# Designing a minibinder against a Variovorax DUF2383 protein

A tryptophan stands out on one helix of the target, a DUF2383 domain-containing protein from Variovorax. Valines, alanines and a leucine lie along that helix, while neighbouring helices carry charged side chains.

Target sequence: MAKDQNLFHTDDLAFDALVGETLTNENVVHVLNHLLEGTRDGAHAFRVYVDEVKSRRLKEVFASRAAQCQAAASQLVELVITCGGQPVGGGTALGAVHRGWAHVKAAVGATRDSSVLQACERADVAAVARYREALALRLPLGVRQILQMQAHDAQCGLEQVRNLRHTLRARLQSQL

Starting minibinder, 78 residues: MSKYKRIGKLFAAFFDFVQKNEDLSLKRKVEVFEKMLYYADQMNEANAEAKFEQFMEMLTGEDPELAEGFKKYLKERQ

Backbone model:
Amino acid sequence: MAKDQNLFHTDDLAFDALVGETLTNENVVHVLNHLLEGTRDGAHAFRVYVDEVKSRRLKEVFASRAAQCQAAASQLVELVITCGGQPVGGGTALGAVHRGWAHVKAAVGATRDSSVLQACERADVAAVARYREALALRLPLGVRQILQMQAHDAQCGLEQVRNLRHTLRARLQSQL
Amino acid sequence: MSKYKRIGKLFAAFFDFVQKNEDLSLKRKVEVFEKMLYYADQMNEANAEAKFEQFMEMLTGEDPELAEGFKKYLKERQ
């Protein structure tokens, strides 16, 4: 323990000392691959959303989010390899369902952009939850730091989509 | 394979089953998918089987013919 006893920091080091051992590399790889699958689903979903929305501004937002997800996926691949694991190559079957559902909703909805933003918010809520679950585990410090940055980015993306939905909803209501 | 992934494939199979169903209107398919996703979006590794069971119980109560059709669809895919 550092000699600075006047403040017991509520950081991960103090918490680790109270809780015990850090996860094994095998368990860390499992956690990272779960995040990687969800992140690959996200990257693909945002590329689909670019094609589905009509608004040029929304196309630019989703293109930026797709690039952000791809960068996050690349970081997760590097972490998996560093931990001695095999990175998963794709997304999930459920992720494909969500993308297909968004397309179906857009076809039957009053506005395509509103339906796509709804699907995006659901995906972002799920992404934030995945990071929260991962960060509740006793991850090695280097892994934790990277995931904290990615979780922050995911939360910012969720807030951005919520704001866009709110603004679009208000505009549509004022036009009725 | 994790419980989350295995159950996710069951939800995906249901999506495929409903999407191919020629007797359901597009509006009805949307309603059914919304109900499916309500349970699927709450899944984690610990509760995945329970969420699918809850979905199947809801479906059996609300639309038993569709639920039986899905069970048959699953058997035929094996």

All structures and outcomes described here are computed predictions, not measurements. Each candidate makes replacements in the template, meaning the best design so far, and is compared with it.

Candidate 1 changes K to Q at position 5 and G to S at position 8, and ranks about level with the template. In the binder's first helix, K5 forms a salt bridge with target E37, while G8 only grazes target A93 and L94. The candidate has no reliable placement, so its contacts cannot be read. Neither replacement is kept.

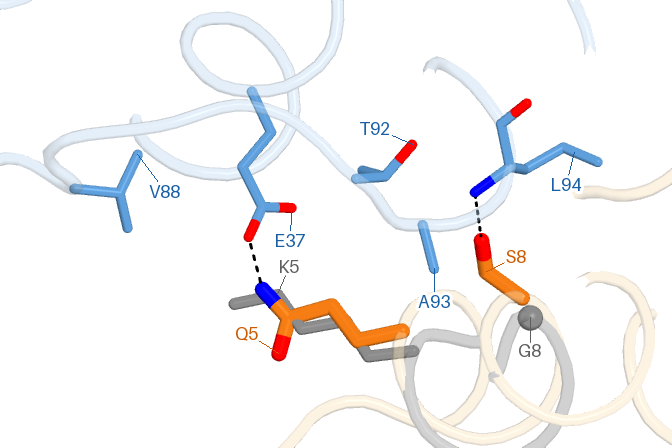
K to Q at position 5 and G to S at position 8, with old side chains gray, new ones orange, and target residues including E37, T92 and L94 blue. These views use one predicted model apiece and draw its polar contacts as dashes; the description keeps to bonds found in a majority of the models.

Candidate 2 changes L to F at position 37 and N to T at position 44, and predicted affinity rises. In the second helix, L37 rests against target H98 and W101; the larger F37 also reaches L94 and V97. In the following loop, N44 hardly meets target E133, whereas T44 hydrogen-bonds to it and touches target A129 and R130. Binder S2 and Y4 also gain contact with target E37. Either replacement could be responsible, and both enter the template.

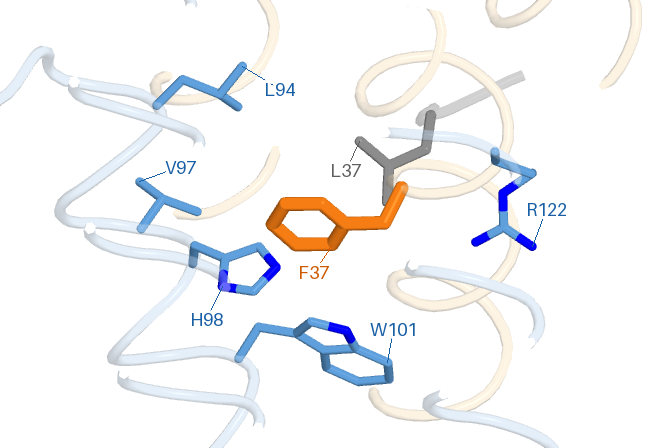
L to F at position 37, beside target L94, V97, H98 and W101.

Candidate 3, A to M at position 40, ranks lower. Binder A40 touches target L94, and methionine extends to V97 and H98. However, the binder shifts, and its S2 and Y4 lose contact with target E37. The longer side chain probably crowds this spot, at the expense of the first helix. Alanine stays.

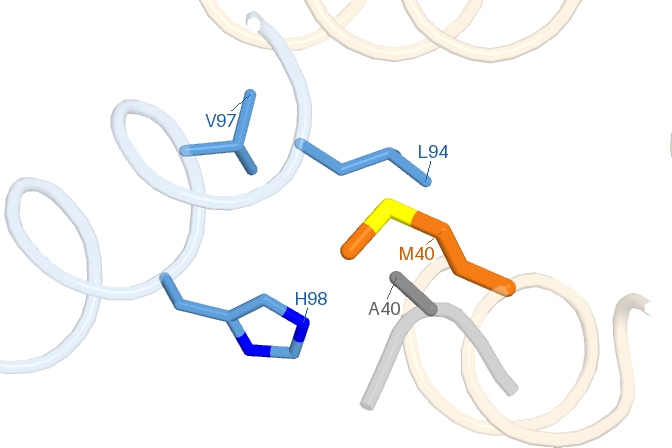
A to M at position 40, beside target L94, V97 and H98.

Candidate 4 combines Y to I at position 4, F to I at position 15, E to R at position 34 and F to N at position 37. It comes out far behind in the prediction and is dropped. In the template, Y4 lies against target H34, E37 and G38, while binder F15, E34 and F37 all touch target W101. No dependable pose remains. Losing so much aromatic surface is a plausible cause, though no replacement is tested alone here.

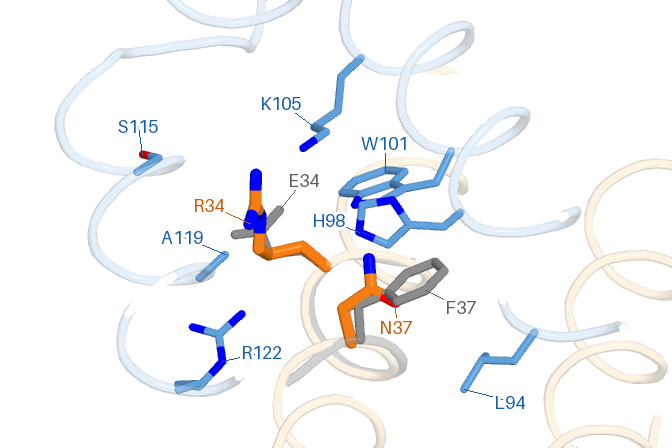
F to N at position 37 and E to R at position 34, overlaid on the template's pose near target H98, W101 and K105.

Candidate 5, F to L at position 33, ranks higher and becomes the template. From the second helix, F33 touches target W101 and V104, whereas L33 keeps only W101. Leucine may fit more comfortably beside the tryptophan, but the contacts alone do not explain the gain.

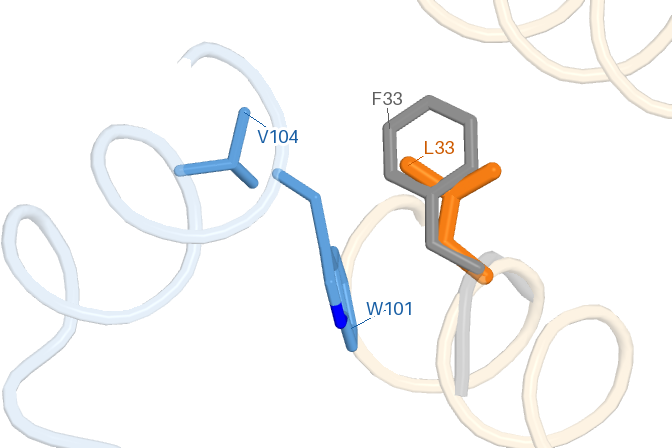
F to L at position 33, beside target W101 and V104.

Candidate 6 changes D to I at position 41 and T to F at position 44, and predicted affinity falls sharply. Binder D41 forms a salt bridge with target R122, and binder T44 hydrogen-bonds to target E133. Neither hydrophobic side chain can supply those interactions, which may be why the candidate cannot be placed with confidence. The template stands.

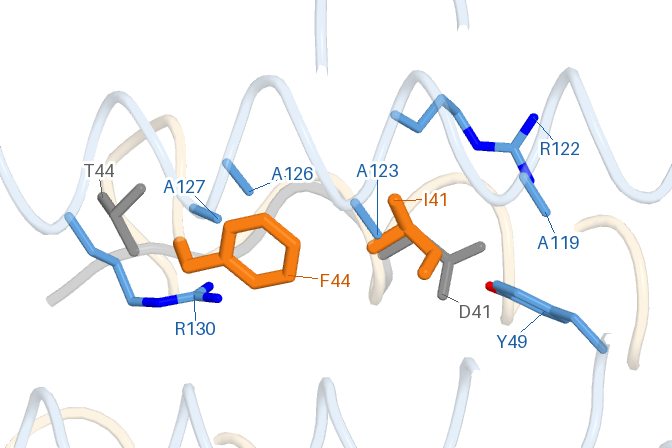
D to I at position 41 and T to F at position 44, overlaid on the template's pose near target R122, A126 and R130.

Candidate 7 changes K to Q at position 5, G to S at position 8, Q to M at position 19 and K to L at position 71. It comes out ahead in the prediction, and all four are carried forward. Q5 trades the salt bridge with target E37 for a hydrogen bond, S8 meets target T92, and M19 settles against target V104, which glutamine only brushed. Position 71 makes no steady contact either way, and binder Y4 loses its hydrogen bond to target D41. The first two replacements made no difference earlier, so the hydrophobic M19 is a tempting explanation, but the template has also changed since then.

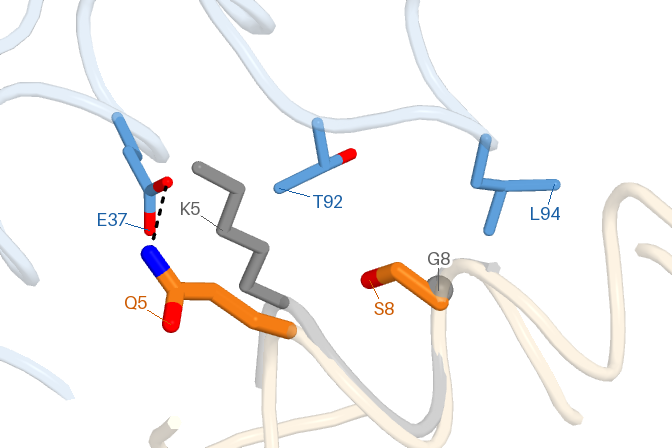
K to Q at position 5 and G to S at position 8, beside target E37, T92 and L94.

Candidate 8, with F to R at position 15 and E to F at position 34, ranks far lower and is discarded. Binder F15 covers target V97 and W101, and binder E34 also leans on that tryptophan. The new pose is uncertain. Arginine would bring charge onto a nonpolar patch, although the ring at position 34 may contribute to the loss.

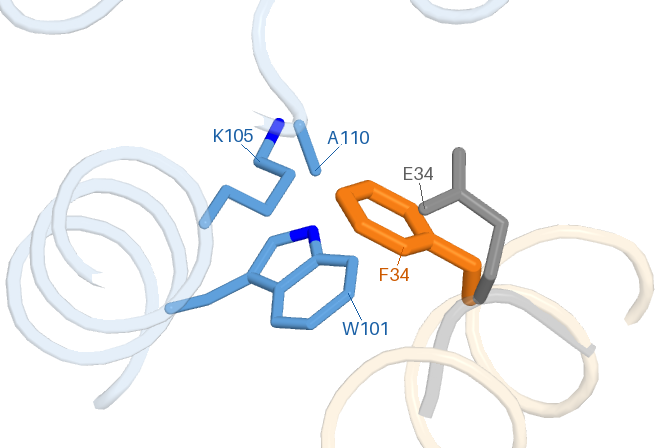
E to F at position 34, near target W101, K105 and A110.

Candidate 9 changes F to D at position 11 and E to P at position 45. Predicted affinity falls steeply, so neither is kept. Binder F11 contacts target L94, while E45, in the third helix, touches target H34 and hydrogen-bonds through its backbone to target E133. Aspartate is a poor partner for leucine, and proline lacks a backbone NH; either could explain why no clear pose emerges.

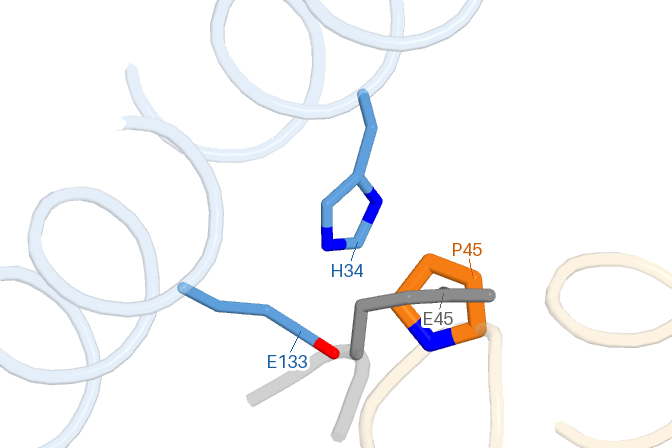
E to P at position 45, near target H34 and E133.

Candidate 10, Y to I at position 4, comes out far behind in the prediction. Y4 lies against target H34 and T92, whereas I4 merely skims target T92 and R130. Binder Q5 also loses its hydrogen bond to target E37, and distant V30 loses target V104 and K105. The tyrosine's reach appears to help seat the whole binder, and it stays.

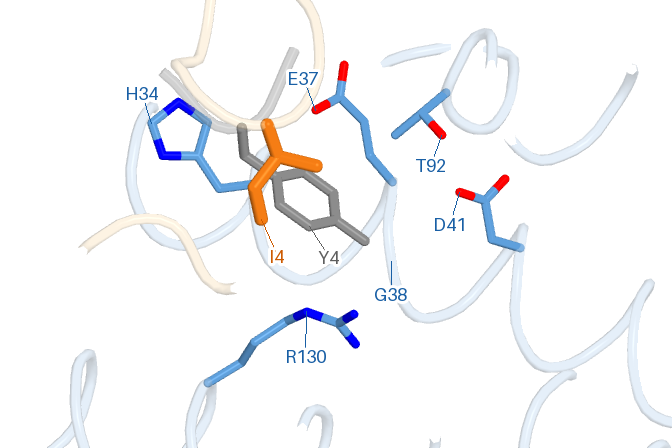
Y to I at position 4, near target H34, E37, T92 and R130.

Candidate 11 combines F to H at position 15, F to M at position 37, Y to F at position 38 and A to M at position 40. It ranks far lower and is set aside. The template's phenylalanines together cover target L94, V97 and W101, Y38 meets target R122, and A40 grazes target L94. Without a trustworthy new pose, the cause is open, though methionine at position 40 has already ranked lower alone.

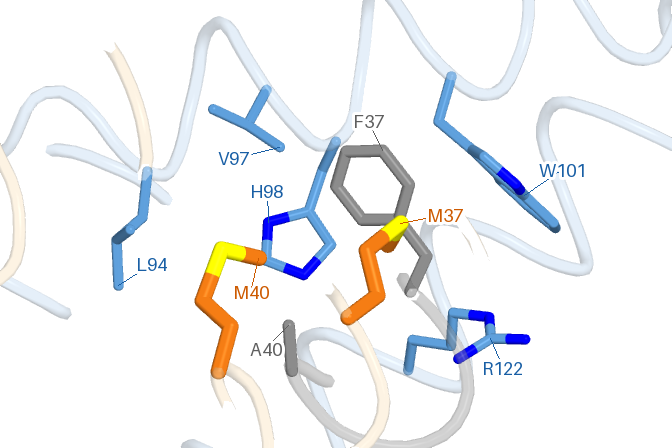
F to M at position 37 and A to M at position 40, near target L94, H98 and W101.

Candidate 12 changes Q to E at position 5, S to K at position 8, F to M at position 11 and V to R at position 30. Predicted affinity falls a long way, leaving the template unchanged. Binder Q5, S8 and F11 meet target E37, T92 and L94 respectively, and V30 nestles among target W101, V104, K105 and V108. The candidate's placement is unresolved. Like charges may repel, with E5 facing target E37 and R30 facing target K105.

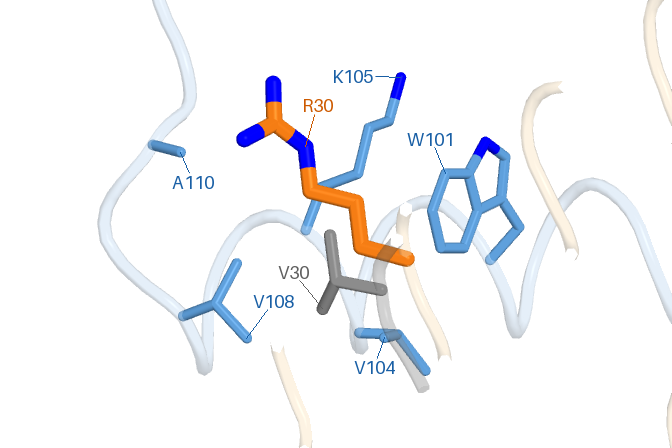
V to R at position 30, near target W101, V104, K105 and V108.

Candidate 13 changes F to M at position 11, D to N at position 41, T to D at position 44 and E to D at position 45. It ranks far lower and is not retained. No convincing pose is found, but the old contacts suggest reasons: N41 lacks the charge that paired with target R122, and D44 puts an acid where threonine hydrogen-bonded to target E133. Packing against target L94 and H34 may suffer too.

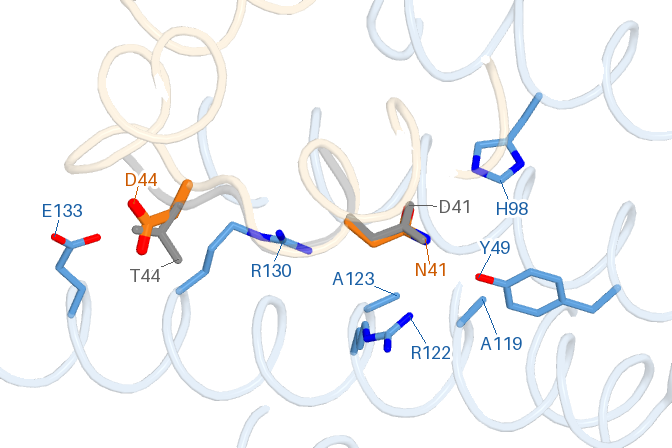
T to D at position 44 and D to N at position 41, near target R122, R130 and E133.

Candidate 14 changes Q to L at position 42 and M to L at position 43. Predicted affinity rises, and both join the template. L42 keeps glutamine's contact with target R122 and adds V125, while binder D41 gains packing against that arginine. Position 43 hydrogen-bonds through its backbone to target R130 before and after. The added nonpolar contact may explain the gain, though the replacements are not separated.

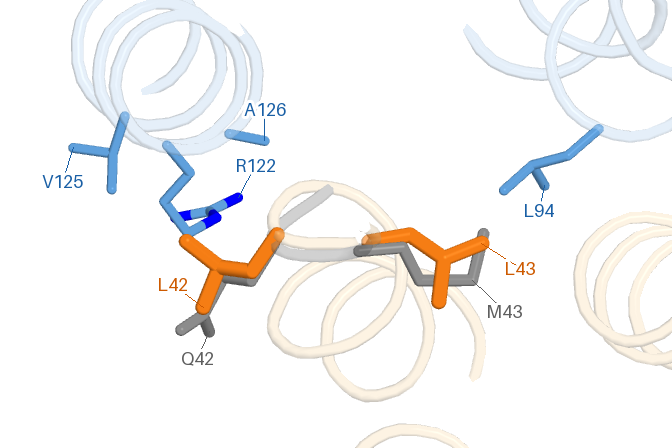
Q to L at position 42 and M to L at position 43, near target R122, V125 and A126.

Candidate 15, with F to I at position 37 and A to S at position 46, leaves predicted affinity about unchanged. I37 keeps target W101 but loses L94, while S46 adds a side-chain hydrogen bond to target E133. Binder Y4 moves from target H34 to E37 and G38, and binder Q5 loses target E37. Gains and losses may cancel, and the template stays.

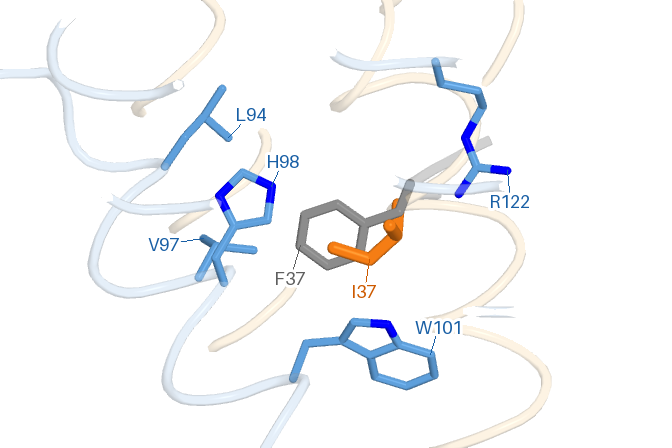
F to I at position 37, near target L94, V97, H98 and W101.

The best design is candidate 14, which ranks far higher than the start and has a confidently predicted interface. It carries the replacements from candidates 2, 5, 7 and 14.

Final sequence: MSKYQRISKLFAAFFDFVMKNEDLSLKRKVEVLEKMFYYADLLTEANAEAKFEQFMEMLTGEDPELAEGFLKYLKERQ

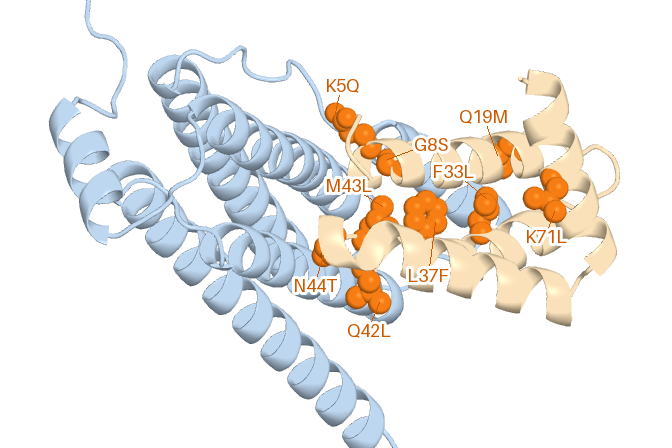
The final complex, with the target pale blue, the binder pale orange and side chains that differ from the start as orange spheres.

Against this target, the predictions favor hydrophobic cover along the helix bearing L94, V97, W101, V104 and V108, supplied by binder F11, F15, M19, L26, V30, L33 and F37. Bigger is not always better: single replacements favor leucine over phenylalanine at position 33 and alanine over methionine at position 40, yet strongly favor tyrosine over isoleucine at position 4.

Grouped replacements suggest, less directly, an acid at binder position 41 for target R122, leucine at 42 for target V125, and threonine at 44 with an available backbone NH at 45 for target E133. Neutral polar side chains at binder positions 5 and 8 suit target E37 and T92. The predictions disfavor designs that put charge at binder positions 11, 15 or 30, or that strip target R122 and E133 of their polar partners.